Client: The target is a SnoaL-like domain-containing protein: MKRLAVIFLLMSIVSACQQATKSVKNDDTVVTNLLNQWHRDVAEFNHNAYFNAMADDAVFIGTDASEVWSKQEFMTFCHPLFERQKTWNFKPIERHIHFDENGSLAWFDETLDTWMGICRGSGVVVKKGNRWLIKQYVLSMTIPNDVSNKVVKIKKTQDSIFVSRFN

The starting minibinder is: SVAELVERWFRMAVSMVFSKEEYKKDPEFFKDIFDDSKKLLAGMGYDEDEIEELLEELAEEYLNED

The predicted pose of the binder on its target:
């Protein structure tokens, strides 16, 4: 009796663990395709598809220190760009996706080939029903360590101006 | 403030969307995008003439940078 109950419990734990692992692997593919398609949609001027991939409360964070945009602000910024077909085409190079214990939230990082050189995109996706949505995307220019001191000198004035707004 | 919003808008456009070389090749196209954006911001209640003045100042400063 006690040995059978322990075996059944262990087999149930193993089965639930395998099911969670398979679900995360399938969701890894779904999130990968979401992010890849999201970048294609802006490059191809697919306005509705691009923004429908973002959660209603999503935040976009641009490369400038002052650029924190709500989804609505970001849509307003982008609207004339899509209409006049002057957008951007960022191409993913490498990506890593990490899922929370429940598989309902993930965070990611990626490198992008852009006209600004190599950028990093990072952020959060959330599962809503059967769909994954981008909840946050942070775009940053990357700085190779070998040139970081030169970049610090180049941007010193603008950094000082930014900091002065908080004195 | 409207000046802070317009500056954030302008700097995002010229950092993410436009190179300086592209702007110089077709400044009317860039102005058309700014005019569309100005109308959207005016629809949100911001003063259209103030937005225009701020965008002109930012564009002049941007074009004169080395």
């Amino acid at each position: 009796m006690k040995r059978l109950a322990v075996i059944f419990l262990l087999m149930s734990i193993v089965s639930a663990c395998q099911q969670a692992t398979k679900s995360v692997k399938n969701d890894d593919t779904v999130v990968t395709n979401l992010l890849n398609q999201w970048h294609r949609d802006v490059a191809e001027f697919n306005h509705n598809a691009y923004f429908n991939a973002m959660a209603d409360d999503a935040v976009f964070i641009g490369t400038d220190a002052s650029e924190v945009w709500s989804k609505q602000e970001f849509m307003t910024f982008c609207h004339p760009l899509f209409e006049r077909q002057k957008t951007w085409n960022f191409k993913p190079i490498e990506r890593h996706i990490h899922f929370d214990e429940n598989g309902s939230l993930a965070w990611f990082d990626e490198t992008l080939d852009t006209w600004m050189g190599i950028c990093r995109g990072s952020g959060v996706v959330v599962k809503k029903g059967n769909r994954w949505l981008i909840k946050q995307y942070v775009l940053s220019m990357t700085i190779p360590n070998d040139v970081s001191n030169k970049v610090v000198k180049i941007k010193k004035t603008q950094d000082s101006i930014f900091v002065s707004r908080f004195n | 403030s409207v000046a802070e919003l317009v500056e954030r808008w302008f700097r995002m456009a010229v950092s993410m969307v436009f190179s300086k070389e592209e702007y110089k090749k077709d400044p009317e196209f860039f102005k058309d995008i700014f005019d569309d954006s100005k109308k959207l911001l005016a629809g949100m209640g911001y003063d259209e003439d103030e937005i225009e003045e701020l965008l002109e100042e930012l564009a002049e400063e941007y074009l004169n940078e080395d």

Consultant: Every structure and every effect on binding discussed here is a computed prediction, not a measurement.

Client: The first mutant is E22→Y. Binder E22, in helix 2, forms a salt bridge with target K86. With this change, would predicted binding get stronger?

Consultant: No, it is predicted to weaken sharply, and the binder has no reliable placement on the target. Tyrosine cannot pair charges with a lysine, so the lost salt bridge is the likely cause.

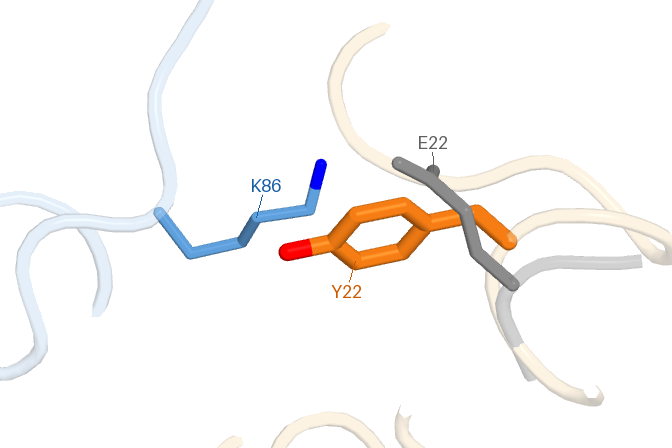
E22→Y overlaid on the earlier design's pose near target K86, with the old side chain gray, the new one orange and target residues blue. Dashes in these pictures mark polar contacts in a single prediction; the text counts only contacts that most of the models share.

Client: Next is M16→P + D36→E + S37→V. In helix 1, binder M16 nestles against target F60, W88, F90 and L139 and makes a backbone hydrogen bond to W115. In helix 3, D36 touches target P80, lies near E83 and pairs with R84, while S37 grazes P80. Is this mutant expected to hold on as well as before?

Consultant: No, it is predicted to hold on far less well, with no clear binding position. Proline could distort the helix and vacate a hydrophobic pocket, but the three changes cannot be separated.

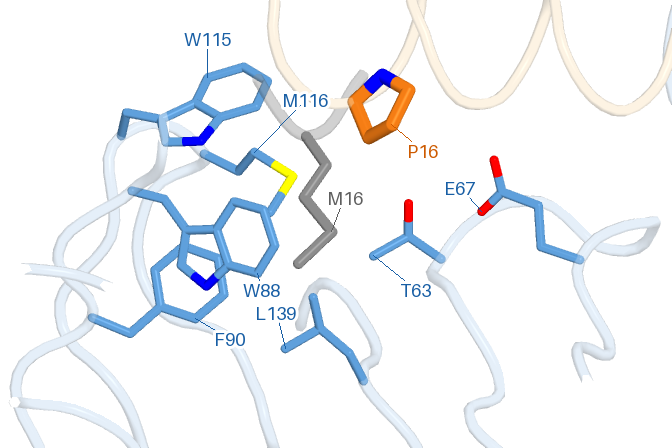
M16→P with target T63, E67, W88, F90, W115, M116 and L139.

Client: In E4→F + M16→Y + M44→I, binder E4 has no lasting target contact, M16 occupies that pocket, and M44 brushes target T76. Is predicted binding worse than for the best design so far?

Consultant: Yes, it is predicted to be much worse, and its placement is uncertain. A rigid tyrosine may fit poorly where methionine can bend, though the other changes could contribute.

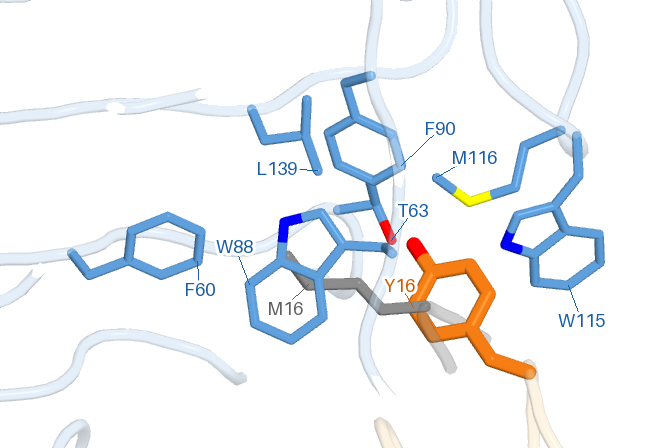
M16→Y overlaid on the earlier design's pose, among target F60, W88, F90, W115 and L139.

Client: Binder F18, in the loop after helix 1, rests against target K86. Is F18→Y modelled to bind more tightly or more loosely?

Consultant: Far more loosely, by the prediction. No dependable pose emerges, so the contacts don't explain why one added hydroxyl costs so much.

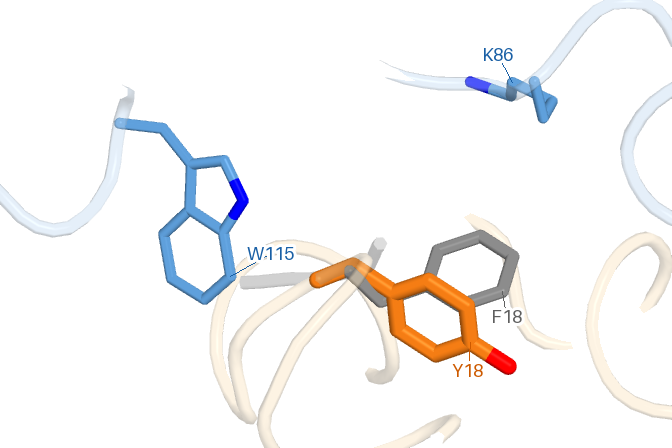
F18→Y beside target K86 and W115.

Client: What about M16→Y alone, in the pocket lined by target F60, W88, F90 and L139? Does it hold on more tightly?

Consultant: Seemingly not; its predicted grip loosens greatly, with no settled pose. This change is therefore enough to do the damage by itself. The pocket probably suits a flexible, nonpolar chain better than a broad ring with a polar tip. The starting sequence remains the best design so far.

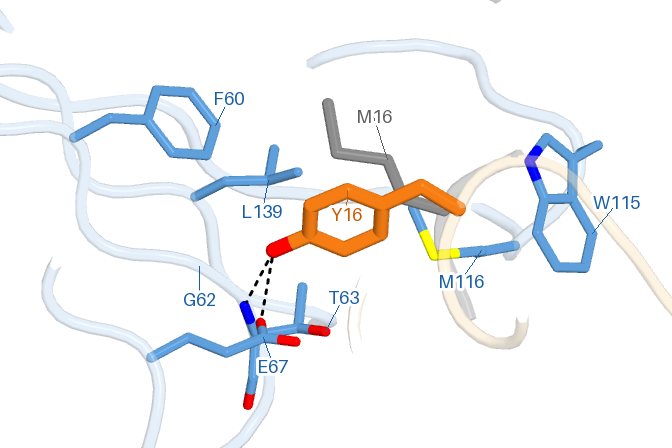
M16→Y with target F60, T63, E67, W115, M116 and L139.

Client: Binder S37 only skims target P80. If the binder carried S37→F, would predicted binding get stronger?

Consultant: Yes, it is predicted to strengthen, and the change is kept. F37 lies against target P80, and an aromatic face on a proline ring plausibly buries more nonpolar surface. Elsewhere, binder W9 gains a hydrogen bond to the backbone of target F77, and binder F30 meets target K86. Binder A13 and V17 lose touch with target F77, and V17 loses its backbone hydrogen bond to K86.

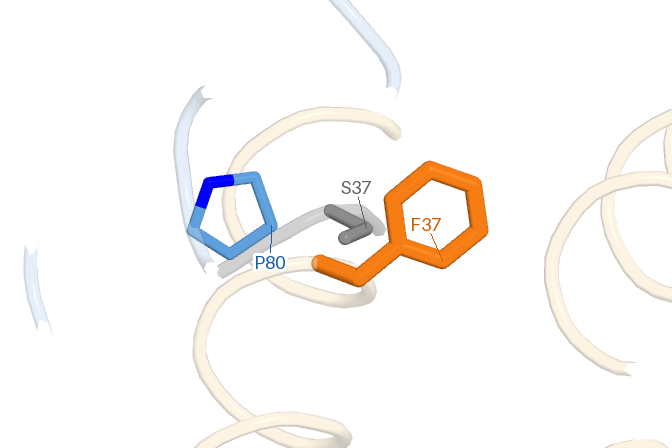
S37→F next to target P80.

Client: Binder S15, in helix 1, lightly touches target T63, E67, W115 and M116. Does S15→N still hold on as well?

Consultant: No, it is predicted to hold on less well. Asparagine keeps only faint contact with target W115 and M116. Its larger amide may be awkward to accommodate without a good hydrogen-bond partner.

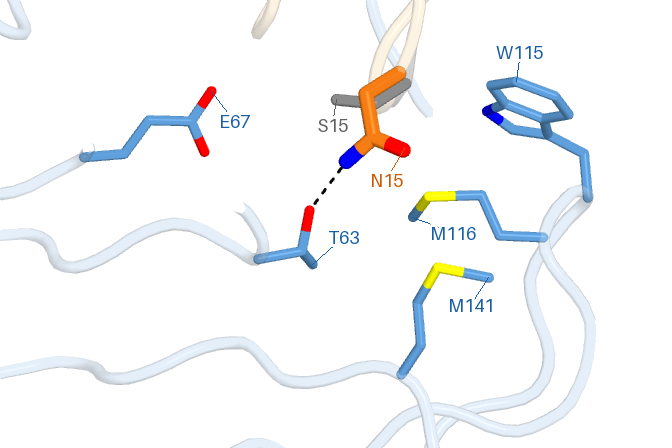
S15→N with target T63, E67, W115, M116 and M141.

Client: Now W9→Y + K25→E + L40→I. Binder W9 leans on target F77 and bonds to its backbone, K25 in helix 2 has no stable contact, and L40 in helix 3 meets target T76 and H79. Is this worse than the best design so far?

Consultant: No, predicted binding is better, and all three changes carry forward. Y9 gives up the hydrogen bond but reaches target W69, T76 and F77. I40 sits on target P80, E25 stays uninvolved, and binder A13 and V17 regain target F77. A better fit to this aromatic patch may be the reason, though no single change can take the credit.

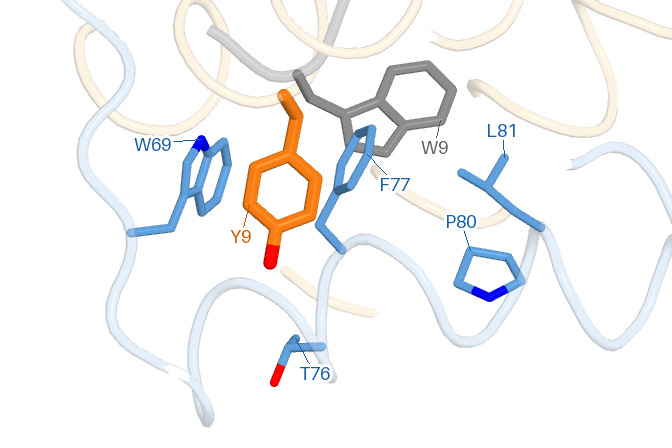
W9→Y with target W69, T76, F77, P80 and L81.

Client: Binder D36 touches target P80 and forms a salt bridge with R84. Is D36→N expected to bind more tightly or more loosely?

Consultant: Much more loosely in the prediction, without a trustworthy pose. Asparagine is about the same size but neutral, which suggests that the charge facing target R84 matters.

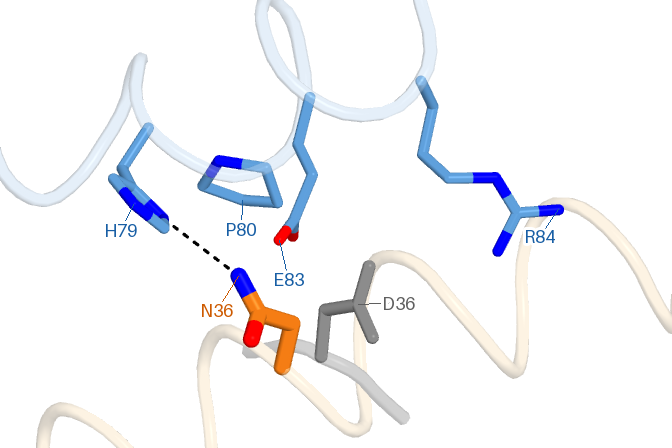
D36→N near target H79, P80, E83 and R84.

Client: Binder Y9 lies against target W69, T76 and F77. Does Y9→R hold on more tightly?

Consultant: Seemingly not; its computed grip loosens drastically, and no convincing arrangement remains. This largely aromatic surface probably prefers a ring to a flexible, charged chain.

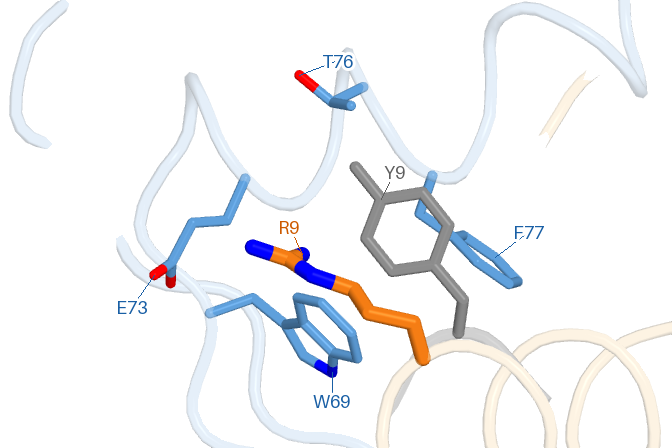
Y9→R with target W69, E73, T76 and F77.

Client: Binder R8, in helix 1, hydrogen-bonds to the backbone of target V68, rests on W69 and forms a salt bridge with E73. Would R8→K strengthen binding?

Consultant: Yes, binding is predicted to get stronger, so K8 joins the best design so far. It keeps the contacts with target V68 and W69 but loses the salt bridge. That pairing appears dispensable, although the contacts don't explain the gain.

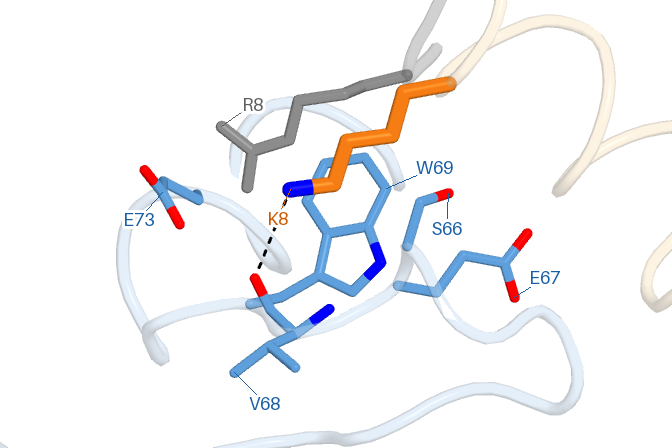
R8→K with target S66, E67, V68, W69 and E73.

Client: Take Y9→D + S15→A + D32→A. Binder Y9 now touches target W69 and F77, S15 grazes target T63, E67, W115 and M116, and D32 just reaches target R84. Does this mutant hold on as well as before?

Consultant: No, its predicted hold is far weaker, and its position is unresolved. Putting a charge on the aromatic patch is a plausible cause, as with Y9→R, but the two alanines may also matter.

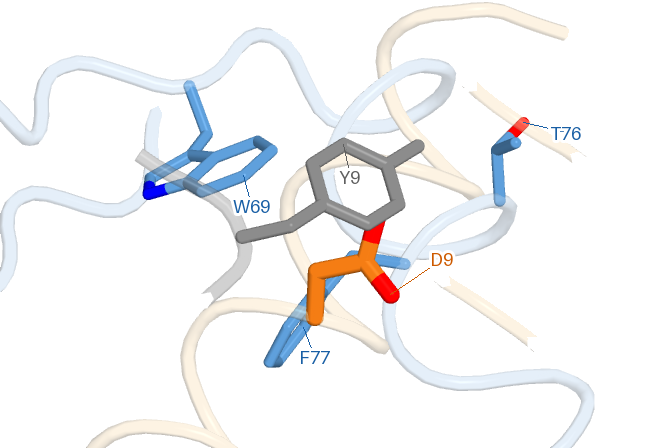
Y9→D overlaid on the earlier design's pose, beside target W69, T76 and F77.

Client: In A13→L + D36→Q + M44→L, binder A13 touches target F77, D36 meets target P80 and pairs with R84, and M44 brushes target T76. Is this worse than the best design so far?

Consultant: Yes, predicted binding is far worse. L13 still meets target F77, L44 has no lasting contact, and Q36 touches target P80 and R84 without a salt bridge. Binder D32 pairs with R84 instead and I40 reaches target T76, while binder M12 loses its backbone hydrogen bond to target E67. Losing the charge at position 36 may again hurt, though it isn't isolated here.

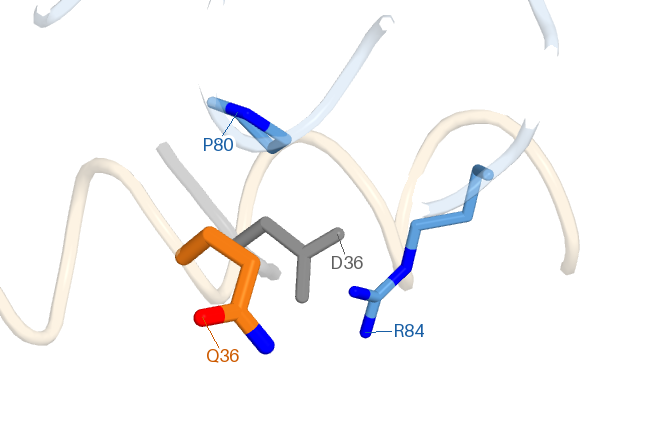
D36→Q beside target P80 and R84.

Client: Binder A3, near the start of helix 1, makes no regular contact with the target. Does A3→K bind more tightly or more loosely?

Consultant: More tightly, according to the prediction, and the change stays. K3 has no regular contact either, so the interface offers no direct explanation. A longer-range charge effect is possible but speculative.

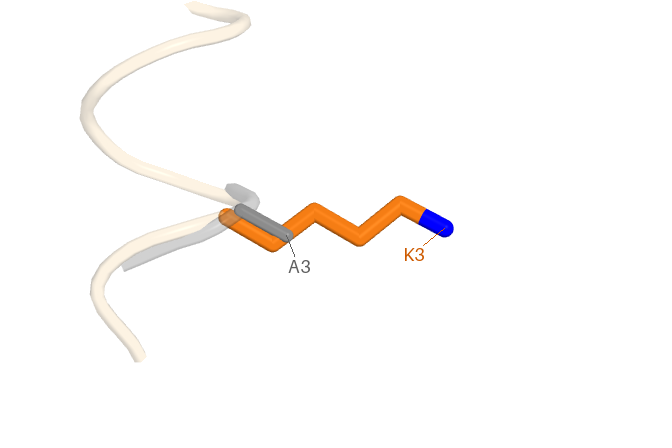
A3→K, with no target residue close enough to be drawn.

Client: Back at binder S15, with its light contacts to target T63, E67, W115 and M116, does S15→K hold on more tightly?

Consultant: Seemingly not; its predicted grip is much looser. K15 hydrogen-bonds to target T63 and presses against M116, and binder A13 picks up target F77, but binder S19 loses target W115. The long chain may displace the neighboring loop, and a new hydrogen bond need not repay that cost.

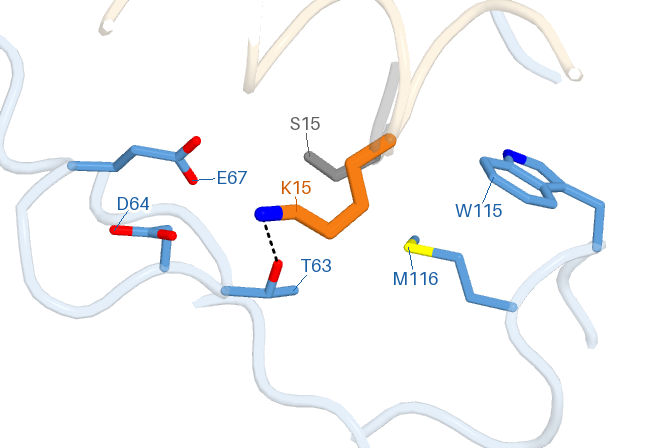
S15→K with target T63, D64, E67, W115 and M116.

Client: Consider R11→Y + M12→F + S15→D, all in helix 1. Binder R11 skims target D64 and E67, and S15 has those same light contacts. M12 sits among target F60, E67, W69, F74 and F77, with a backbone hydrogen bond to E67. Would binding get stronger?

Consultant: No, it is predicted to weaken severely, leaving no credible pose. Phenylalanine may be too rigid for the methionine's pocket, and aspartate may repel target E67. Neither idea is tested alone.

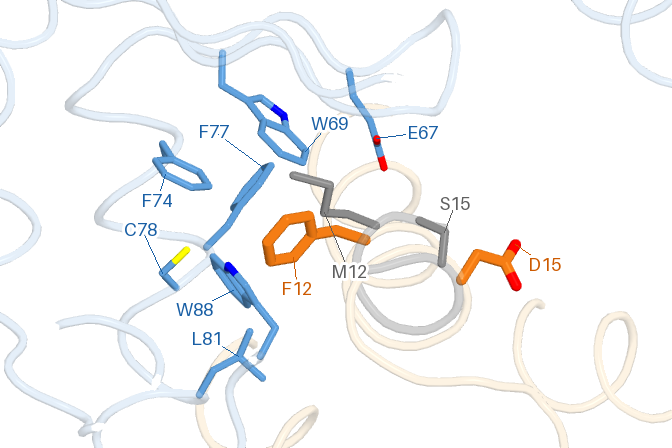
M12→F and S15→D with target E67, W69, F74, F77, L81 and W88.

Client: Binder S19, in the loop, rests on target W115. Does S19→T still hold on as well?

Consultant: Yes, about as well in the prediction. Threonine keeps that contact, and its extra methyl seems to be tolerated without adding much. The best design so far retains S19.

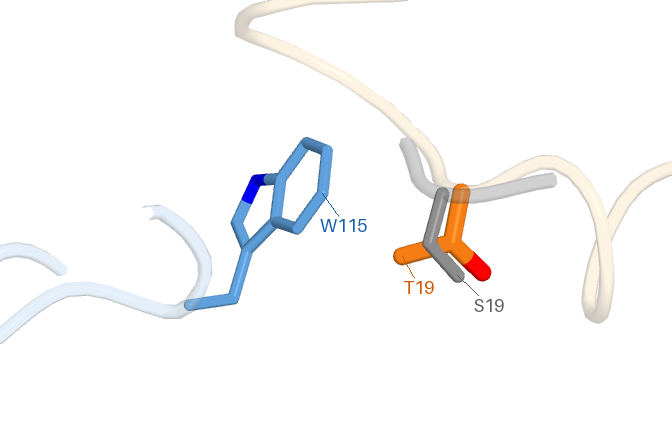
S19→T next to target W115.

Client: Binder V17, at the end of helix 1, is tucked against target F77, L81, K86 and W88, with a backbone hydrogen bond to K86. Is V17→W worse at binding?

Consultant: Yes, it is predicted to be far worse, with no well-defined placement. Tryptophan is probably too bulky for a space that suits valine.

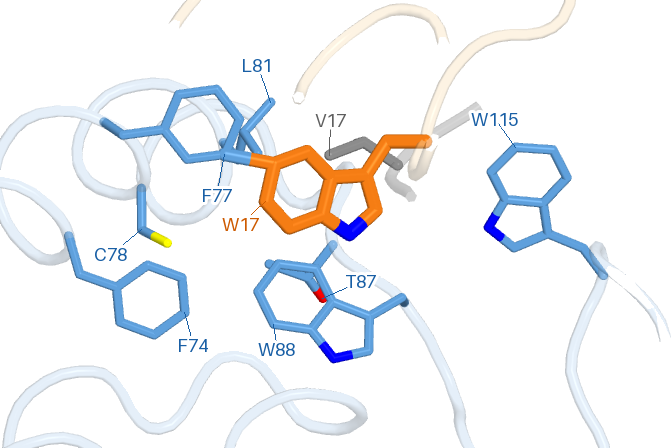
V17→W among target F74, F77, L81, T87, W88 and W115.

Client: Which design comes out best overall?

Consultant: The one carrying A3→K + R8→K + W9→Y + K25→E + S37→F + L40→I. It is predicted to bind far better than the start, with a confidently modelled interface. Its sequence is: SVKELVEKYFRMAVSMVFSKEEYKEDPEFFKDIFDDFKKILAGMGYDEDEIEELLEELAEEYLNED

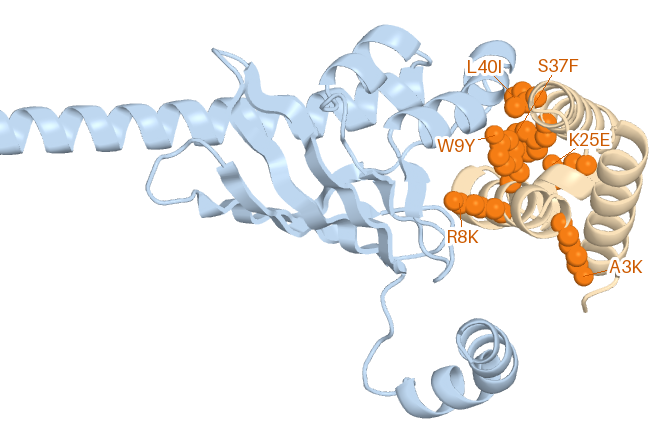
The final complex, with the target pale blue, the binder pale orange and side chains that differ from the start as orange spheres.

Client: What does this target want from a binder?

Consultant: The predictions favor a hydrophobic face on helix 1 that matches the target's aromatic pockets. Binder M12 sits against target F60, W69, F74 and F77, and binder M16 against target F60, W88, F90 and L139. Flexible methionine appears to suit both, with firmer evidence at 16. Around them, the binder does best with compact V17, aromatic Y9 on target W69 and F77, and K8 reaching the backbone of target V68.

On helix 3, the predictions favor F37 against target P80, with I40 alongside. Two acidic binder residues also seem important: D36 facing target R84, and E22 in helix 2 facing target K86. The binder's loop is best left with F18 and either serine or threonine at 19, while K3 is favored without a steady contact.

The predictions argue against tyrosine at binder positions 16 or 18, tryptophan at 17, charge at 9, side chains larger than serine at 15, and neutral replacements for E22 or D36.